# Shaping a nanobody against a YbaK domain protein

The starting design was a nanobody modelled against a YbaK/aminoacyl-tRNA synthetase-associated domain-containing protein from Bacillota.

Target sequence: MRVNNLRAQYIEFNNSFHTFEAAASEVKGSVNEFVKNICMIGEVGQLIVAIVKGEDRVSILRVSKVLNISHPRLITKKEVLEATGYPAGAVPSFGFEAIFLIDKKVTELEFVYTSGGSFNSLVKIHIRELLKANKGVVKRIRE

Starting nanobody: EVQLVESGGGVVQPGGSLRLSCVASRILSRTSLMAWYRQTPGNQRDWLATISYRGRTKYADSVKGRFTVSRDNAKNTVYLQMNSLRPEDTALYYCRDVVYDYWGQGTLVTVSS

Predicted complex (target, then binder):
């Protein structure tokens, strides 16, 4: 994960975590500050990553409308590692080549926690730094 | 911000060919998704073709087999090869960066005897 030119904090823990509640407890933070990274494959093979708050669901219809493309499909677990360089469930919000879409509610936060690339790591990053890192398009993409 | 400039439009007889170019003002990223559209007066822009950075393509049924989209990533340029042109292909042709929704100003293609 590349963080050289970003104001971001990489946080590694001794324990793995598999829920937003567990991860939030480890950083003494709120689940409302957590995002998830939903990976999709578009009609011409492009990797699309939709970033929404942990409480929200991605609307495939809205993603297709934002990009003016046919409905993308969800990425498979086998494809995730090859496409992103990270295991399924541990994909971060930046640091690899993808089309990033960021839900508007996410940008209303000052900072977010996203995966650090493993089941025992997080990255805390300010929204302005995240947008620099991934060149994300801000639109409503949640249901 | 990226500026897109289309060129290569002109007047051609039915059955003829033209090659359009779209030059971007800066290097297009390896995640770029580029598309061609066309528009006749009073109508919406019609999607024609999309090309990924790696060269994978998709075409509208109306142009499949006659039009070919390609790109030269070293020259930061996207092309539309149009063959077997028909009068109904007369339109203003636009290049678009799909991800960031940047459009060129268009290049006019007129197909007439």
């Amino acid at each position: 994960m590349r963080v050289n030119n970003l104001r971001a904090q990489y946080i590694e823990f001794n324990n793995s975590f598999h829920t937003f509640e567990a991860a939030a407890s480890e950083v003494k933070g709120s689940v409302n500050e957590f995002v998830k990274n939903i990976c999709m494959i578009g009609e011409v093979g492009q990797l699309i990553v939709a970033i929404v708050k942990g409480e929200d669901r991605v609307s495939i219809l809205r993603v297709s409308k934002v990009l003016n493309i046919s409905h993308p499909r969800l990425i498979t677990k086998k494809e995730v590692l090859e496409a992103t360089g990270y295991p399924a469930g541990a994909v971060p919000s930046f640091g690899f080549e993808a089309i990033f879409l960021i839900d508007k509610k996410v940008t209303e936060l000052e900072f977010v926690y996203t995966s650090g690339g493993s089941f025992n790591s997080l990255v805390k990053i300010h929204i302005r730094e995240l947008l620099k890192a991934n060149k994300g398009v801000v639109k409503r993409i949640r249901e | 911000e990226v500026q897109l400039v289309e060129s290569g439009g002109g007047v051609v007889q039915p059955g003829g060919s033209l090659r359009l170019s779209c030059v971007a003002s800066r290097i297009l990223s390896r995640t770029s998704l580029m598309a061609w559209y066309r528009q006749t007066p009073g109508n919406q822009r019609d999607w024609l073709a999309t090309i990924s950075y790696r060269g994978r393509t998709k075409y509208a049924d109306s142009v499949k087999g006659r039009f070919t989209v390609s790109r030269d990533n070293a020259k930061n340029t996207v092309y539309l090869q149009m063959n077997s042109l028909r009068p109904e292909d007369t339109a203003l042709y636009y290049c678009r960066d799909v991800v960031y929704d940047y459009w060129g100003q268009g290049t006019l293609v007129t197909v007439s005897s």

Residues are numbered sequentially along each chain, without an antibody scheme. All three of the nanobody's binding loops, or CDRs, met the target. CDR1 lay against target Gln46, Glu97 and Ala98, CDR2 covered the target loop from Glu43 to Gly45, and CDR3 reached target Leu67, Ile99, Lys135 and Val137. Framework Tyr37 added a hydrogen bond to target Asn68.

Every structure here was predicted, and every binding outcome was inferred from those models without measurement. Each mutant was made from the current lead, the best nanobody up to that point.

## 1. Position 30

The first mutant had leucine in place of Arg30, a CDR1 residue that lay against target Glu97 and formed a salt bridge with it. The predicted effect was strongly negative, and the starting design remained the current lead. The mutant could not be placed reliably on the target, probably because leucine left Glu97 without a positively charged partner.

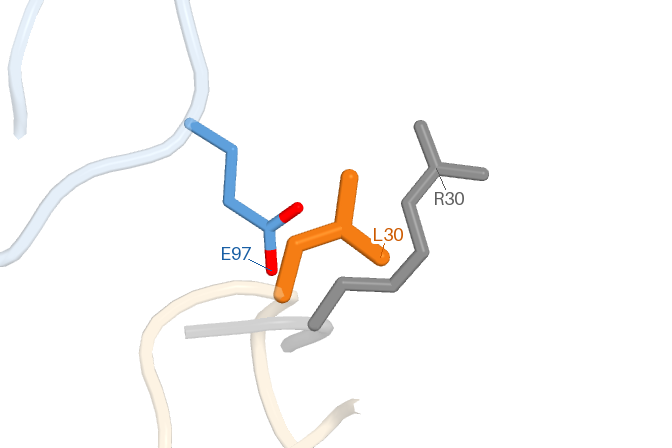
Leucine (new, orange) in place of Arg30 (old, gray), beside Glu97 of the target (blue). These views use one predicted model apiece and draw its polar contacts as dashes; only those that persist from model to model count as bonds in the text.

## 2. Positions 99 and 100

CDR3 received tyrosine in place of Val99 and proline in place of Tyr100. The valine had rested on target Ile99, while Tyr100 touched target Val137 and hydrogen-bonded to the backbone of Lys135. The pair had a large negative predicted effect and was dropped. No trustworthy binding arrangement emerged. Tyrosine may have crowded Ile99, or proline may have bent the loop while removing a useful ring.

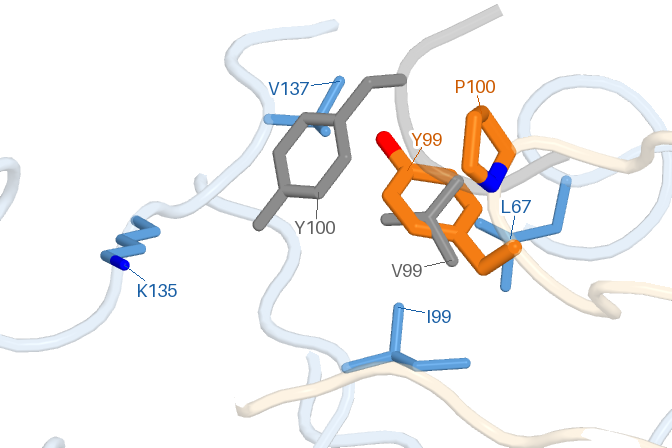
Tyrosine in place of Val99 and proline in place of Tyr100, near target Ile99, Lys135 and Val137.

## 3. Positions 30 and 50

Phenylalanine in place of Arg30, the partner of target Glu97, came with aspartate in place of Thr50, which grazed target Val44 from CDR2. The predicted effect was again strongly negative, with no dependable model of the complex. Losing the arginine could explain this, although a new charge beside the nonpolar Val44 may also have hurt.

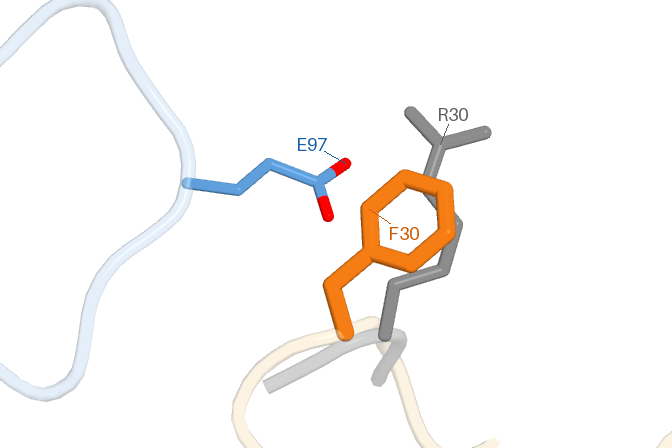
Phenylalanine in place of Arg30, overlaid on the earlier pose beside target Glu97.

## 4. Positions 52 and 98

This mutant carried tyrosine in place of Ser52 in CDR2 and isoleucine in place of Val98 in CDR3. The old residues contacted target Val44 and Leu67, respectively. A sharply negative predicted effect ruled the pair out, and the nanobody's placement became uncertain. Both side chains had grown, so either may have run short of room.

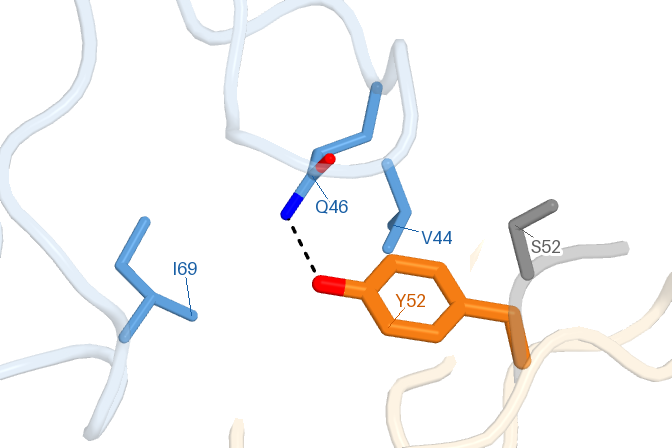
Tyrosine in place of Ser52, with target Val44, Gln46 and Ile69.

## 5. Positions 33 and 96

Phenylalanine in place of Leu33 altered a CDR1 contact with target Gln46. Alongside it came tyrosine in place of Arg96, a CDR3 residue that skimmed target Val66, Leu67 and Asn68. Their predicted effect was heavily negative, so the starting design stayed. The complex could not be modelled with confidence, perhaps because two rigid rings fitted poorly where flexible side chains had been.

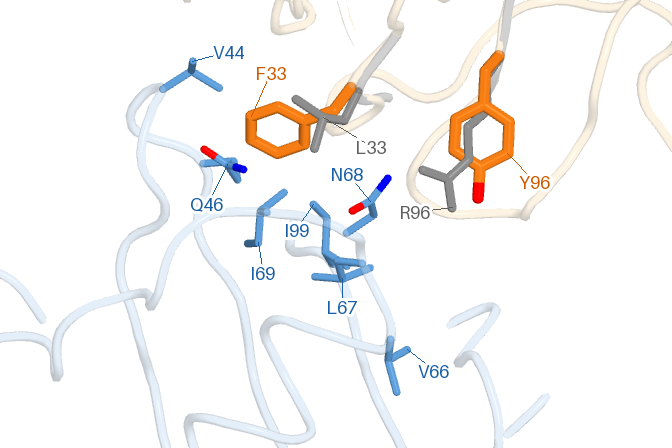
Phenylalanine in place of Leu33 and tyrosine in place of Arg96, overlaid on the earlier pose near target Gln46, Val66, Leu67 and Asn68.

## 6. Positions 52 and 98

Glycine in place of Ser52 and alanine in place of Val98 changed the residues lying against target Val44 and Leu67. The predicted effect was positive, and this mutant became the current lead. Gly52 only brushed Val44, Ala98 only brushed target Val66 and Leu67, and binder Leu33 lost its packing against Gln46. These thinner contacts did not explain the gain, though smaller residues may have eased crowding.

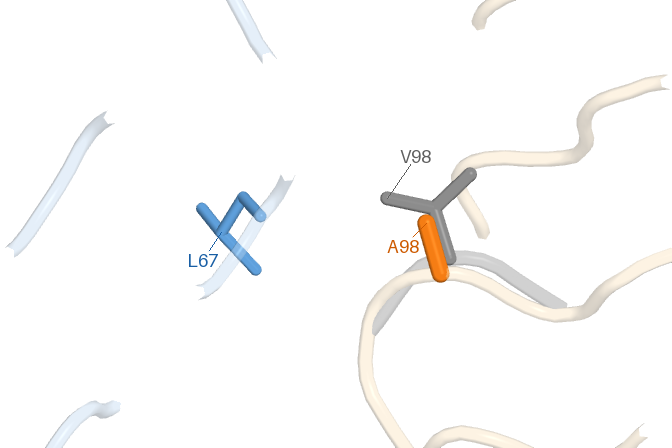
Alanine in place of Val98, beside target Leu67.

## 7. Positions 58 and 98

Arginine in place of Lys58 was paired with lysine in place of Ala98. In CDR2, Lys58 had formed a salt bridge with target Glu43 and a hydrogen bond with Ser70, while Ala98 scarcely reached target Val66 and Leu67. With a positive predicted effect, both mutations entered the current lead. Arg58 preserved the old contacts, and Lys98 lay along target Asn68 and hydrogen-bonded to its backbone. That added bond plausibly helped, but neither mutation was tested alone.

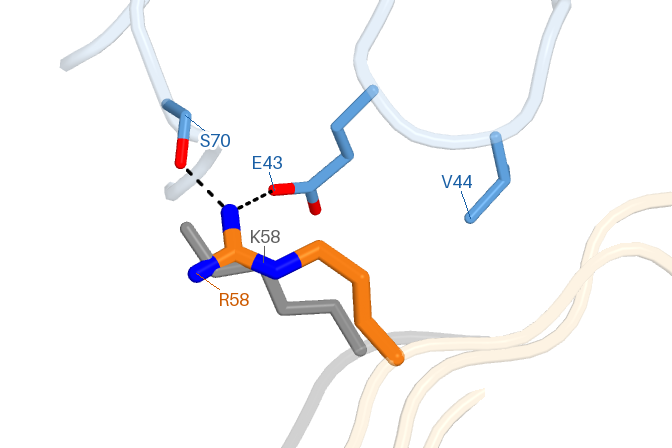
Arginine in place of Lys58, with target Glu43, Val44 and Ser70.

## 8. Positions 51 and 52

CDR2 took valine in place of Ile51 and phenylalanine in place of Gly52, both formerly in faint contact with target Val44. The predicted effect was strongly negative, and neither was kept. No convincing complex was found. As with tyrosine earlier, a ring at position 52 may have been too bulky for the facing target loop.

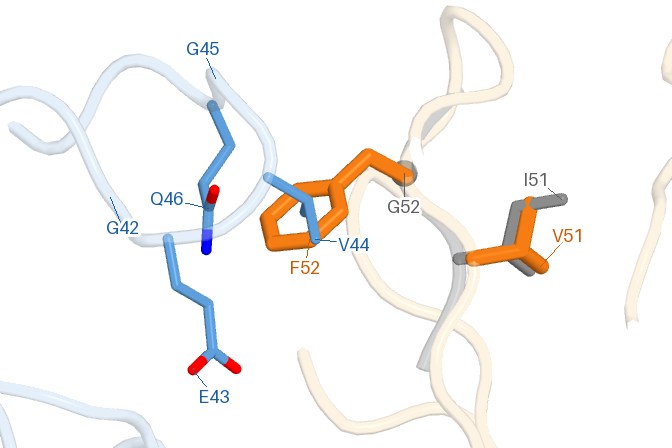
Valine in place of Ile51 and phenylalanine in place of Gly52, overlaid on the earlier pose near target Gly42 through Gln46.

## 9. Positions 30 and 99

Histidine in place of Arg30 and tryptophan in place of Val99 changed the partners of target Glu97 and Ile99. A large negative predicted effect left the current lead unchanged, and the mutant's binding geometry was unresolved. Histidine, mostly uncharged at neutral pH, was probably a poor substitute in the salt bridge, and tryptophan may have overfilled the valine's space.

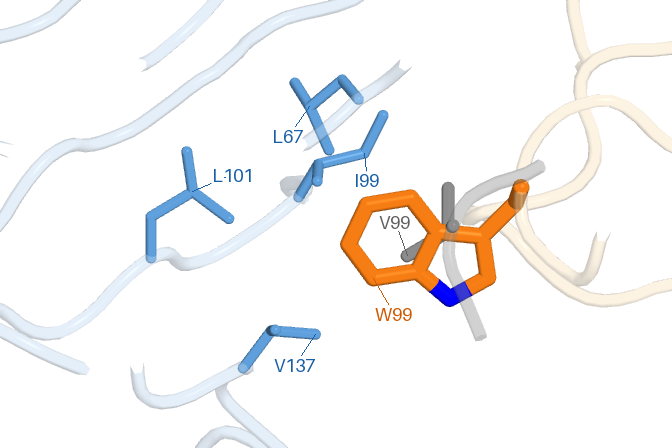
Tryptophan in place of Val99, among target Leu67, Ile99, Leu101 and Val137.

## 10. Position 32

The sole mutation was asparagine in place of Ser32, a CDR1 residue with no consistent target contact. Its predicted effect was positive, and it joined the current lead. Asn32 made no lasting contact either, so the interface offered no explanation. An influence on loop shape was one possibility.

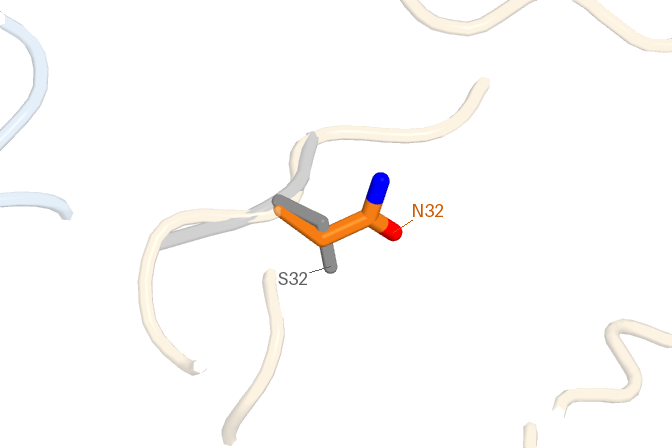
Asparagine in place of Ser32, with no target residue near enough to draw.

## 11. Positions 57 and 98

Serine in place of Thr57, which grazed target Val44 from CDR2, accompanied aspartate in place of Lys98, which bonded to the backbone of target Asn68. The predicted effect was negative, and the pair was set aside. Ser57 still grazed Val44, but Asp98 only skimmed target Val66, Leu67 and Asn68. A carboxylate cannot donate a hydrogen bond as lysine does, which likely contributed.

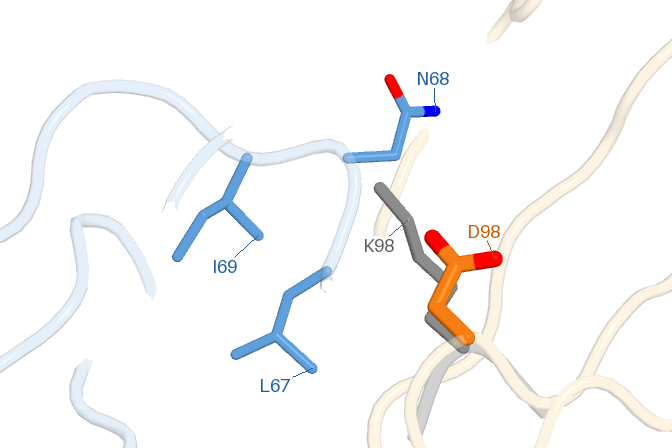
Aspartate in place of Lys98, beside target Leu67, Asn68 and Ile69.

## 12. Positions 57 and 58

Next came alanine in place of Thr57 and lysine in place of Arg58. The threonine had lightly touched target Val44, and the arginine had formed a salt bridge with target Glu43. Together they had a positive predicted effect and were carried forward. Ala57 kept the light touch, while Lys58 rested against Glu43 without a salt bridge in this model. The contacts left the gain unexplained.

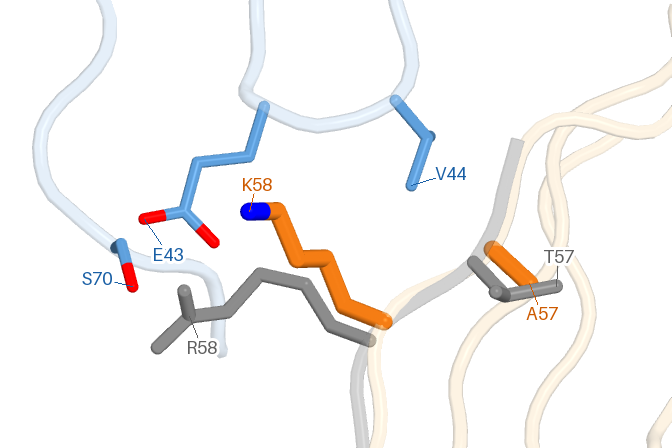
Alanine in place of Thr57 and lysine in place of Arg58, with target Glu43, Val44 and Ser70.

## 13. Positions 52 and 58

This mutant combined asparagine in place of Gly52, which hardly met target Val44, with arginine in place of Lys58, which lay against target Glu43. The predicted effect was strongly negative, and the current lead stood. Yet contacts increased. Asn52 pressed against Val44 and hydrogen-bonded to its backbone, Arg58 stayed on Glu43, and binder Leu33 and Thr50 gained packing against target Ile99 and Val44, respectively. These contacts did not account for the loss, but it fitted a preference for a very small residue at 52.

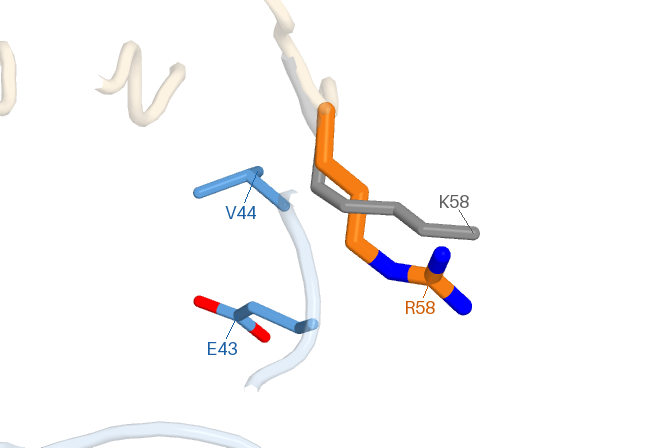
Arginine in place of Lys58, beside target Glu43 and Val44.

## 14. Positions 30 and 31

CDR1 received serine in place of Arg30 and arginine in place of Thr31. By then Arg30 touched target Glu97 without a salt bridge, and Thr31 touched target Glu97 and Ala98. The predicted effect was positive, making this mutant the current lead. Ser30 made only glancing contacts, while Arg31 lay against Glu97, formed a salt bridge with it and hydrogen-bonded to the backbone of target Asn134. Arg30 was apparently dispensable once a neighbouring arginine supplied the charge, which the earlier mutants at 30 had lacked.

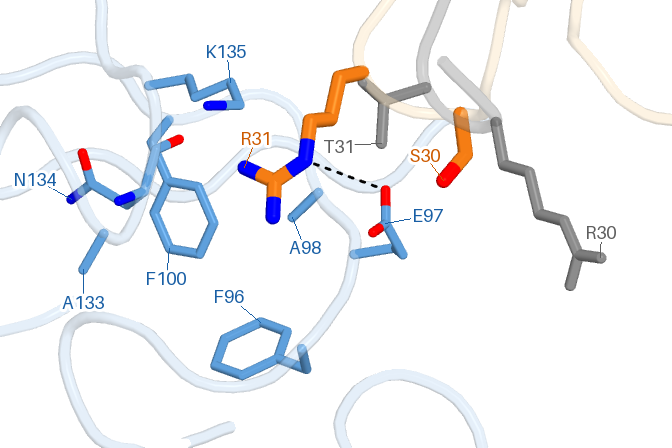
Serine in place of Arg30 and arginine in place of Thr31, near target Glu97, Ala98 and Asn134.

## 15. Positions 56 and 99

Isoleucine in place of Arg56 in CDR2 came with methionine in place of Val99 in CDR3. The old residues had rested on target Val44 and Ile99, respectively. The predicted effect was severely negative, and both were discarded. No reliable placement was obtained. Branched isoleucine may have lacked arginine's reach, or methionine may have been too long beside Ile99.

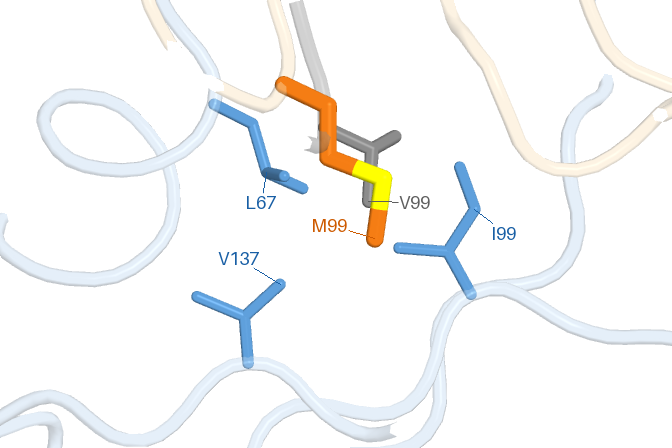
Methionine in place of Val99, with target Leu67, Ile99 and Val137.

## What the target wants from a binder

Mutant 14 was the best design overall, and the predicted effect of its accumulated mutations was strongly positive. It differed from the start by carrying Ser30, Arg31, Asn32, Gly52, Ala57 and Lys98.

Final nanobody: EVQLVESGGGVVQPGGSLRLSCVASRILSSRNLMAWYRQTPGNQRDWLATIGYRGRAKYADSVKGRFTVSRDNAKNTVYLQMNSLRPEDTALYYCRDKVYDYWGQGTLVTVSS

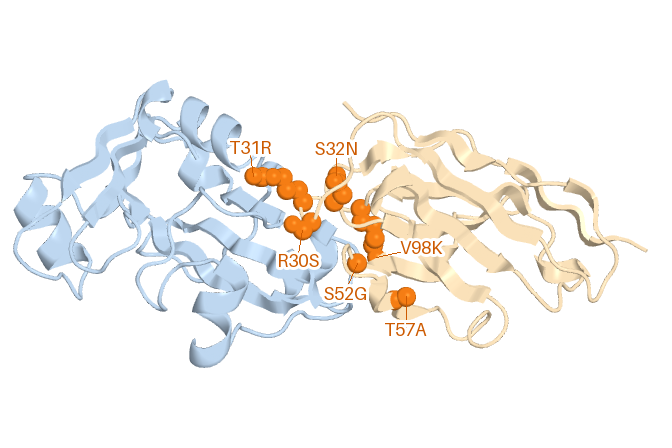
The final complex, with the target pale blue, the nanobody pale orange and side chains that differ from the start as orange spheres.

The predictions favored long, positively charged side chains facing the target's loops. Binder Arg31 paired with Glu97, and binder Lys98 reached the backbone of Asn68. In the final model, Lys58 again formed a salt bridge with target Glu43 and a hydrogen bond with Ser70, although arginine had also served there.

They also favored retaining compact, nonpolar Val99 against target Ile99, aromatic Tyr100 against target Val137 and Lys135, and Tyr37 bonded to target Asn68. Leu33 on target Gln46, with Thr50 and Arg56 on target Val44, completed the interface. None of these was mutated alone, so their individual importance remained an inference.

The predictions disfavored leaving target Glu97 without a nearby arginine. On the weaker evidence of paired mutations, they also disfavored an acid at binder position 98, a residue larger than valine at 99, and one larger than serine at 52, where the best design had glycine.